# Nanobody recognition of a DUF86 domain-containing protein

The target is a DUF86 domain-containing protein from Alphaproteobacteria.

Target sequence: MADVRDTLDDLALLIARAEHSVTNRTFDELVANDEAYDALTYRLAMIGETCKKSPDEIKARHPHVPWREMATFRNFASHDYFGVDANLVWQAARSLGPVKAIMLEEIARME

Starting nanobody, numbered sequentially like the target: QVQLVESGGGLVQAGGSLRLSCAASGLTFSDFALGWFRQAPGKEREFVAAIDLDGNTKYADSVKGRFTISRDNSKNTQYLQMNSLKPEDTAVYYCAAAIFLEGILRGEYLYWGQGTQVTVSS

Predicted starting complex, target first:
């Protein structure tokens, strides 16, 4: 089982990769690039899974991280391949910049 | 297909109360931050109230102490209780859902309703 630092590092990496998928792209460009779209959807699902699995103790120690909101990513990113709502995927990724900043600050506080 | 439908608007005297409801179909409200915004004729849209997944609330200064947002996830519905209404509260009120609370605060709605008119006469 990963420790608290490994959990935060993994989450920060997934968030950064998800945000990058929509950097310098339009919605139409993302949807037209099926490899980028599929990778983003997977990363959002894994962000959600990581947040859902994280112990309450970790969440209580890092209350600025939006654990509950990100845990819901699994709910819309874990449909069958053709059931995923591209609009939700796009909006989730576009919203991650402030979350990424929070993750980096929380990781820095542990040093 | 997501639909958010507001109800409970109408004409009310200054000092009165109204309770707005917003019911959703095609969307599970328990997964989202929820809120209300309003727009009066000739004015910009403005934030009114928001509630996050944990039940924490935020209000515009102009409505603090008078309005209360709540959610009933079992009915897939949110509410705005509006007390001590003033003519300045006259507007079309829209319910909204967003992934993060900040989306509601910044007006970055994922989904919104068609609106319900609230008119407060002096």
């Amino acid at each position: 089982m990963a420790d608290v630092r490994d959990t935060l590092d993994d989450l920060a990496l997934l968030i950064a990769r998800a945000e990058h998928s929509v950097t310098n792209r339009t919605f139409d460009e993302l949807v037209a690039n099926d490899e980028a779209y599929d990778a983003l959807t997977y990363r959002l699902a894994m962000i959600g899974e990581t947040c859902k699995k994280s112990p309450d103790e970790i969440k209580a120690r890092h209350p600025h991280v939006p654990w509950r909101e990100m845990a819901t990513f699994r709910n819309f990113a874990s449909h069958d391949y053709f059931g995923v709502d591209a609009n939700l995927v796009w909006q989730a990724a576009r919203s991650l910049g402030p979350v990424k900043a929070i993750m980096l600050e929380e990781i820095a506080r542990m040093e | 297909q997501v639909q958010l439908v507001e109800s409970g608007g109408g004409l009310v005297q200054a000092g009165g109360s109204l309770r707005l409801s917003c019911a959703a179909s095609g969307l599970t409200f328990s997964d989202f931050a929820l809120g209300w915004f309003r727009q009066a004729p000739g004015k910009e849209r403005e934030f009114v109230a928001a509630i996050d997944l944990d039940g924490n609330t935020k209000y515009a200064d102009s409505v603090k102490g008078r309005f209360t947002i709540s959610r009933d996830n079992s009915k897939n519905t949110q509410y705005l209780q509006m007390n001590s209404l003033k003519p300045e509260d006259t507007a079309v009120y829209y319910c909204a859902a967003a992934i993060f609370l900040e989306g509601i605060l910044r007006g970055e709605y994922l989904y919104w309703g068609q609106g319900t008119q609230v008119t407060v006469s002096s």

Every structure described here, and every gain, loss or lack of change in affinity, is a computational estimate, not a measurement.

## CDR1 and the flanks of CDR3

The starting nanobody serves as the baseline, the best design so far, and the first variant makes the replacements G26R/L110P. The binder's G26, in CDR1, has no persistent contact, while L110, in CDR3, rests against the target's L88 and Q91. Predicted affinity decreases. The variant cannot be placed reliably on the target, so its contacts are unknown. Proline shortens the side chain and restricts the backbone, which may not suit this version of the loop.

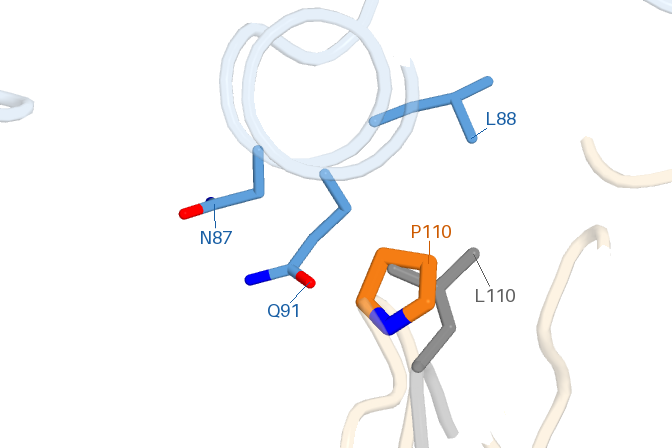
L110P beside the target's N87, L88 and Q91, with the old side chain in gray, the new one in orange and target residues in blue. The close-ups each come from a single predicted structure, whose polar contacts are dashed; the text follows the consensus of the predictions, so the two can differ.

G26R/F32H/L110P adds a replacement of the CDR1 residue F32, whose ring lies on the target's L88. This is a much poorer predicted binder than the baseline, again without a dependable binding mode. The deeper loss points to F32H, perhaps because polar histidine is a poor neighbour for leucine.

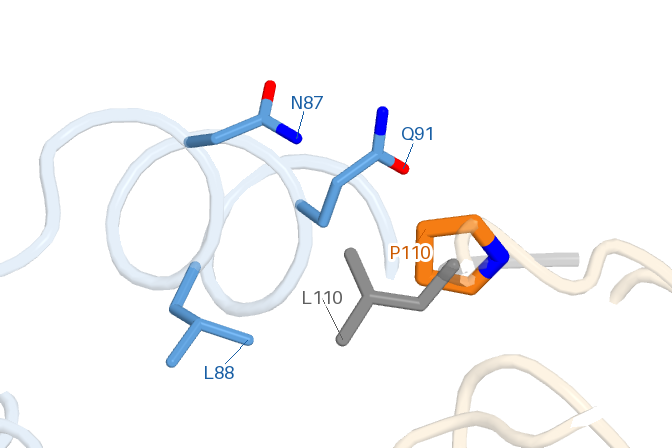
L110P near the target's N87, L88 and Q91, with the variant superimposed on the baseline pose.

F32L/I99F/Y109G alters the same CDR1 position and two in CDR3, where I99 contacts the target's Q91 and A92 and Y109 has no regular partner. Predicted affinity increases, and the variant becomes the baseline. L32 gives up the contact with the target's L88, and G109 only grazes Q91, but F99 reaches F73, F76 and L88 as well as Q91 and A92. Broader nonpolar contact across two target helices could explain the gain, although the three replacements cannot be separated.

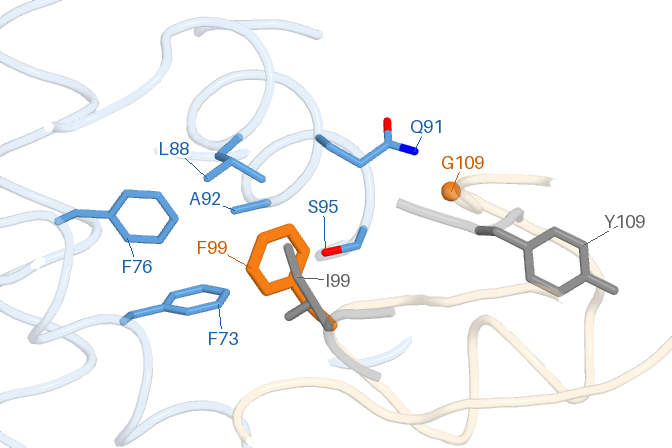
I99F and Y109G with the target's F73, F76, L88, Q91, A92 and S95.

G26R/F99I replaces the noncontacting glycine and returns that broadly engaged phenylalanine to isoleucine. Predicted affinity is essentially unchanged, and the baseline is kept. R26 finds no steady partner, while I99 retains the target's F73, L88, Q91 and A92, losing only F76. An aromatic ring therefore seems unnecessary here, and the preceding gain may owe something to F32L or Y109G.

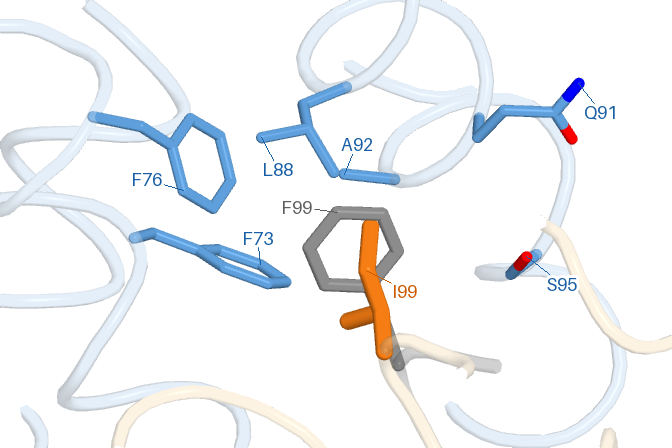
F99I among the target's F73, F76, L88, Q91, A92 and S95.

In F99N/E108Q/Y111R, the replacement of F99 is joined by those of E108, which brushes the target's P98, and Y111, which lies against L88 and Q91. Predicted affinity decreases sharply, and no trustworthy complex emerges. A likely cost is that a small amide and a charged side chain now occupy positions where rings covered largely hydrophobic surface.

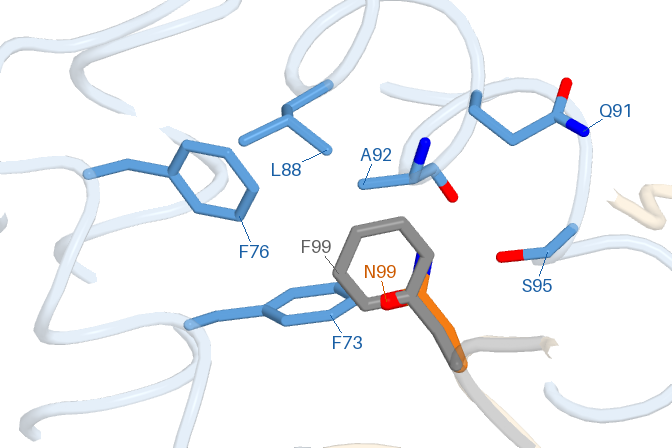
F99N near the target's F73, F76, L88 and A92, with the variant overlaid on the baseline pose.

G26R/L110P is next applied to the current baseline, in which G26 is still free and L110 makes only marginal contact with the target's Q91. The result is a poorer predicted binder. R26 remains unengaged, and P110 settles against the target's N87 and L88. The binder's F99 gains E69 and trades its packing against Q91 for a backbone hydrogen bond, F100 exchanges L96 for A92, and D31 loses its packing against T72. These scattered changes suggest that the nanobody shifts into a less favorable seat.

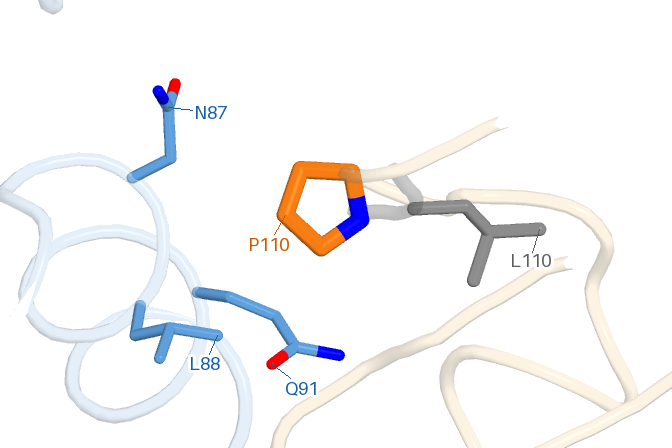
L110P with the target's N87, L88 and Q91, the old binder superimposed on the new pose.

## The aromatic residues of CDR3

D52K/F99Y/Y111V reverses the charge of the CDR2 residue D52, which sits near the target's like-charged E69. It also changes F99, in its patch around the target's F73, and Y111, against L88 and Q91. Predicted affinity falls steeply, and the binding mode is uncertain. Lysine should relieve the repulsion, but any benefit may be outweighed by a hydroxyl in the hydrophobic patch or by the lost ring at 111.

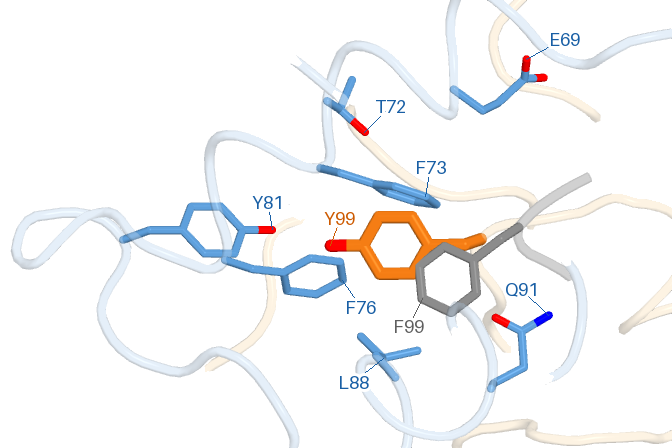
F99Y with target residues including E69, F73, F76, Y81 and L88.

F100L/L101I/Y111H involves the binder's most widely engaged residue, F100, which contacts the target's P66, E69, M70, F73, S95, L96 and V99. L101 only skims E69, and Y111 covers L88 and Q91. The variant is a far poorer predicted binder and has no reliable placement. Leucine may be too small to fill the space between the helices as phenylalanine does, though the other replacements could contribute.

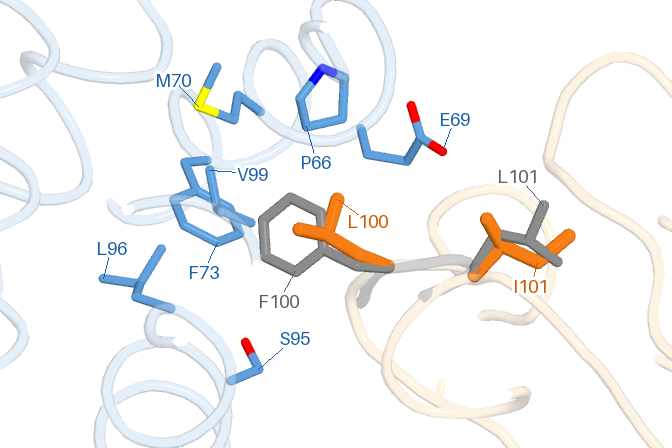
F100L and L101I near the target's P66, E69, M70, F73 and V99, with the variant overlaid on the baseline pose.

F99N/E108R revisits F99, with its contacts on both helices, and E108, at the edge of the target's P98. Predicted affinity decreases greatly, with no convincing pose. Since Y111 is intact this time, suspicion falls on asparagine at 99, although position 108 changes in both variants that carry it.

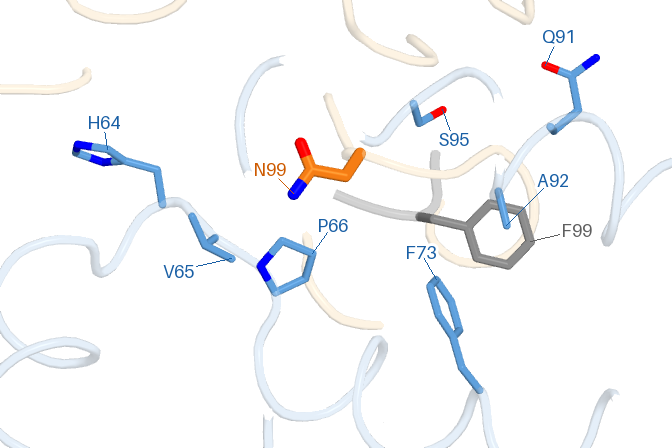
F99N with target residues including P66, F73, Q91, A92 and S95.

F100I/G109L/Y111N replaces the ring beside the target's M70 and F73, the glycine just touching Q91, and the tyrosine over L88. It too is a much poorer predicted binder whose position cannot be established. Removing two rings plausibly sacrifices nonpolar contact, and leucine at 109 may restrict a backbone that glycine left flexible.

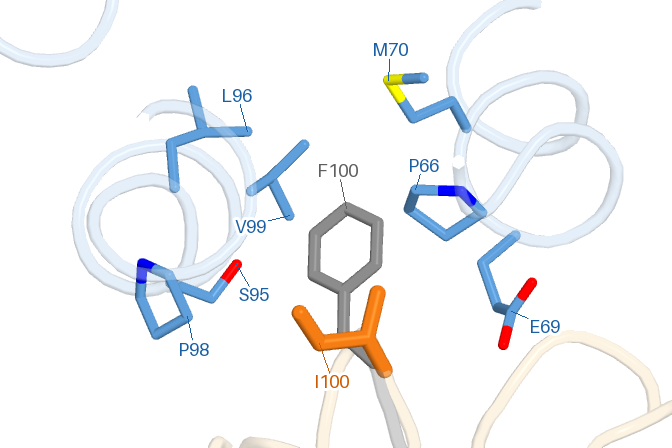
F100I near the target's P66, M70, L96 and V99, with the variant superimposed on the baseline pose.

## The middle of CDR3 and the neighbouring loops

L27V/E102L changes a CDR1 leucine in light contact with the target's L88 and a CDR3 glutamate with no lasting contact. Predicted affinity drops substantially, and the complex is not dependably modelled. The old contacts do not explain so large a loss; an effect on loop shape is possible.

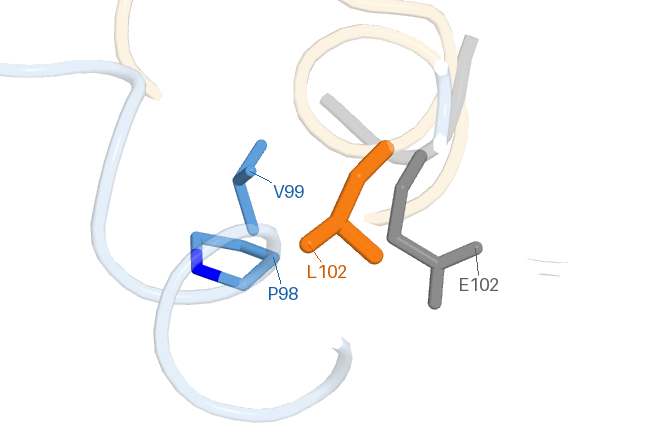
E102L near the target's P98 and V99, with the variant overlaid on the baseline pose.

F99I/G103Q pairs isoleucine in place of the ring spanning the target's F73 and L88 with a replacement of G103, which has no steady contact. This is a far better predicted binder and becomes the baseline. I99 keeps all the partners of F99, and Q103 forms a hydrogen bond to the target's S95, although F100 loses L96. Because F99I made little difference alongside G26R, glutamine is the likelier source of the gain. Its long, neutral side chain can reach the serine hydroxyl and may steady the loop.

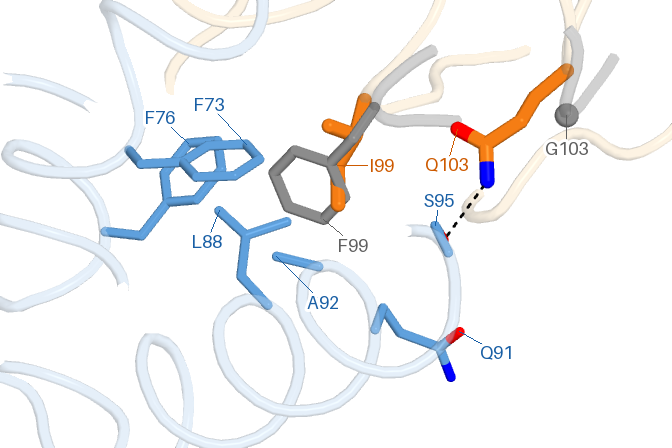
F99I and G103Q with the target's F73, F76, L88, Q91, A92 and S95.

L53I/I99F/Q103A alters L53 in CDR2, which leans on the target's R68 and E69, along with I99 in the hydrophobic patch and Q103 at S95. Predicted affinity decreases markedly, and no pose is credible. Alanine cannot make the side-chain hydrogen bond, but earlier baselines were well placed with F99 and no glutamine. The altered branching at 53 may therefore matter too.

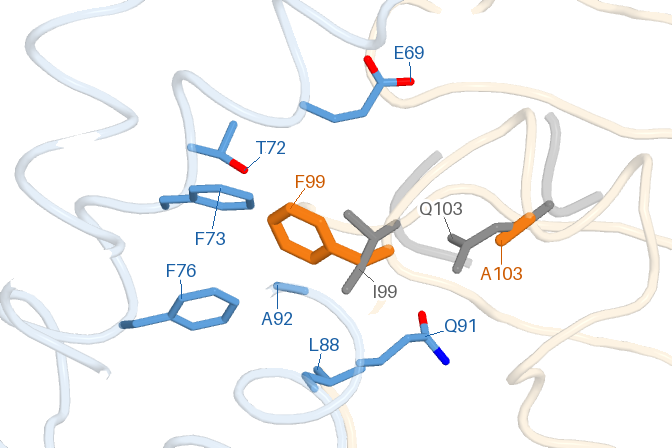
I99F and Q103A with target residues including E69, F73, F76, L88 and Q91.

## The rim and centre of the interface

G26R/A33P/L110P combines the familiar pair with a proline in CDR1. In this baseline, G26 grazes the target's V84, A33 has no regular partner, and L110 lies against Q91. Predicted affinity increases, and all three replacements are carried forward.

R26 now lightly contacts the target's D85, P33 brushes E69, and P110 keeps Q91. Elsewhere, the binder's framework residue V2 gains N87, I99 exchanges F76 for S95, and F100 recovers L96, while D31 loses its packing against N75. The prolines may stiffen the loops in a suitable shape. G26R/L110P lowered predicted affinity twice before, so the difference could come from A33P, from the baseline now carrying I99 and Q103, or from both.

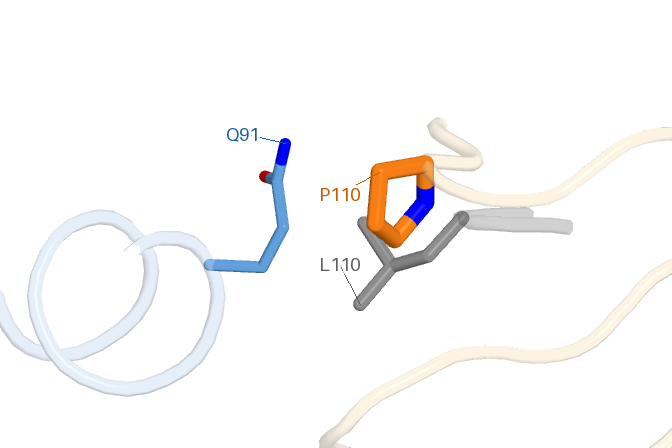
L110P beside the target's Q91.

L27E/D54R/Y111W changes L27, against the target's L88; D54, in CDR2, which forms a salt bridge with R68; and Y111, which hydrogen-bonds to N87 while covering L88 and Q91. The variant is a much poorer predicted binder, with an unresolved binding mode. Each replacement has a plausible cost: a charge beside leucine, an arginine facing arginine, and a bulkier ring lacking the hydroxyl.

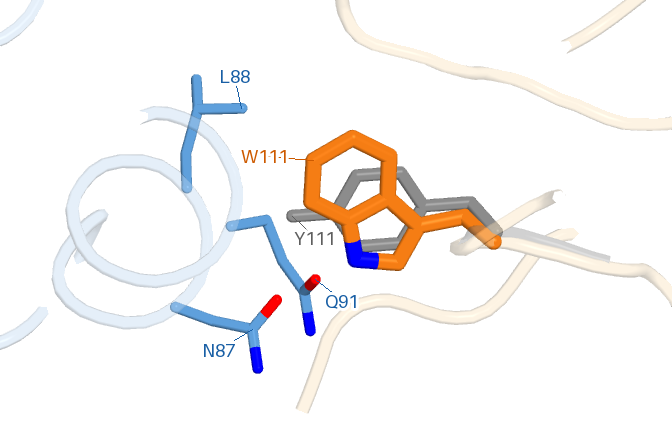
Y111W near the target's N87, L88 and Q91, with the variant superimposed on the baseline pose.

I99P/P110G replaces the isoleucine contacting the target's F73, Q91, A92 and S95 and the proline resting on Q91. Predicted affinity decreases steeply. P99 touches the target's L88, Q91 and A92 but misses F73 and S95, and G110 makes a backbone hydrogen bond to Q91. The binder's Y111 gains a hydrogen bond to D85 but leaves Q91, V2 leaves N87, and D31 and P33 settle against N75 and E69 respectively. The new contacts apparently cannot offset the shorter reach at 99 or a looser backbone at 110.

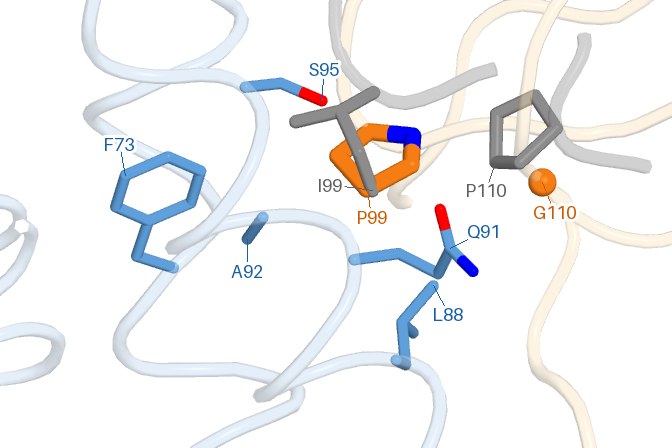
I99P and P110G with the target's F73, L88, Q91, A92 and S95.

L27F/Y111A changes two binder residues that share the target's L88, with the tyrosine also engaging N87 and Q91. Predicted affinity is far lower, and the variant cannot be positioned with confidence. Alanine removes both ring and hydroxyl, and a larger residue at 27 may crowd the site instead of compensating.

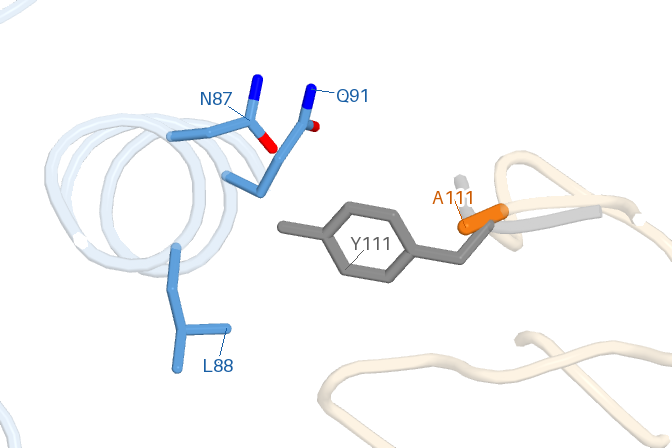
Y111A near the target's N87, L88 and Q91, with the variant overlaid on the baseline pose.

L53I/I99F/F100M replaces the leucine against the target's R68 and E69 and both central residues that meet F73. This is a far poorer predicted binder, lacking a reliable pose. Flexible methionine may not reproduce the fit of the flat ring at 100, but L53I/I99F also accompanied an earlier large loss, so the cause remains open.

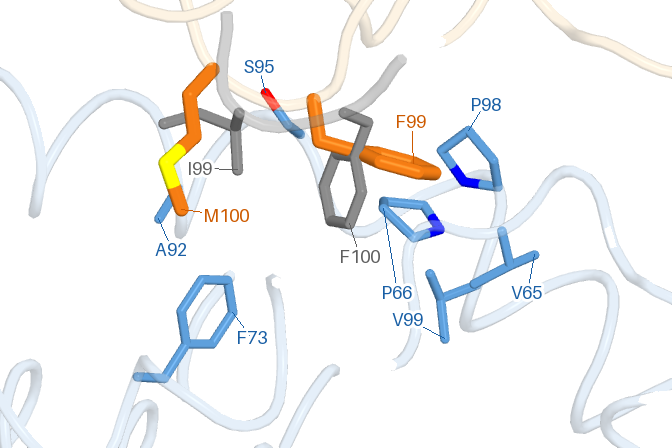
I99F and F100M with target residues including P66, F73, A92, S95 and V99.

## What the target wants from a binder

The best design carries G26R/F32L/A33P/G103Q/Y109G/L110P, with position 99 back at its original isoleucine. It is a far better predicted binder than the starting nanobody, and its interface is modelled with confidence.

Final sequence: QVQLVESGGGLVQAGGSLRLSCAASRLTFSDLPLGWFRQAPGKEREFVAAIDLDGNTKYADSVKGRFTISRDNSKNTQYLQMNSLKPEDTAVYYCAAAIFLEQILRGEGPYWGQGTQVTVSS

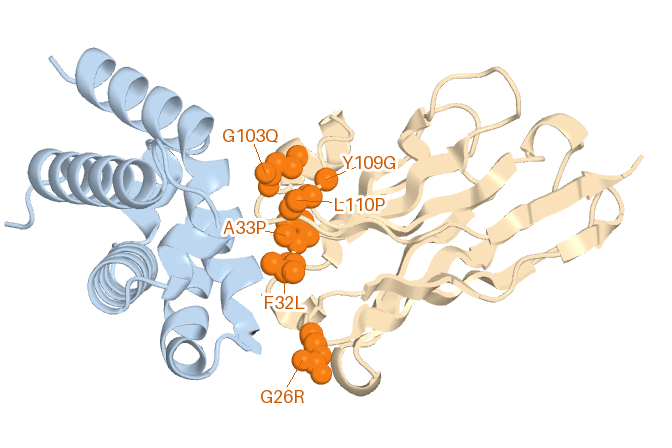
The final complex, with the target in pale blue, the binder in pale orange and side chains that differ from the start as orange spheres.

The predictions favor a hydrophobic centre in CDR3. The binder's F100 fills the site formed by the target's P66, M70, F73, L96 and V99, and position 99 suits isoleucine, or in some backgrounds phenylalanine, against F73, Q91 and A92. Around this centre they favor glutamine at 103 for the target's S95, tyrosine at 111 for N87, L88 and Q91, and leucine at 27 for L88. On the other helix, the binder's L53 lies against R68 and E69, D54 pairs with R68, and D31 hydrogen-bonds to N75. Prolines at 33 and 110 are favored in the final combination, but P110 is not a general improvement.

The predictions disfavor variants with polar residues or proline at 99, without the ring at 100, with a positive charge facing the target's R68, or with replacements of the binder's L27, L53 or Y111. Because these replacements always came with others, they mark risks and not individually established causes.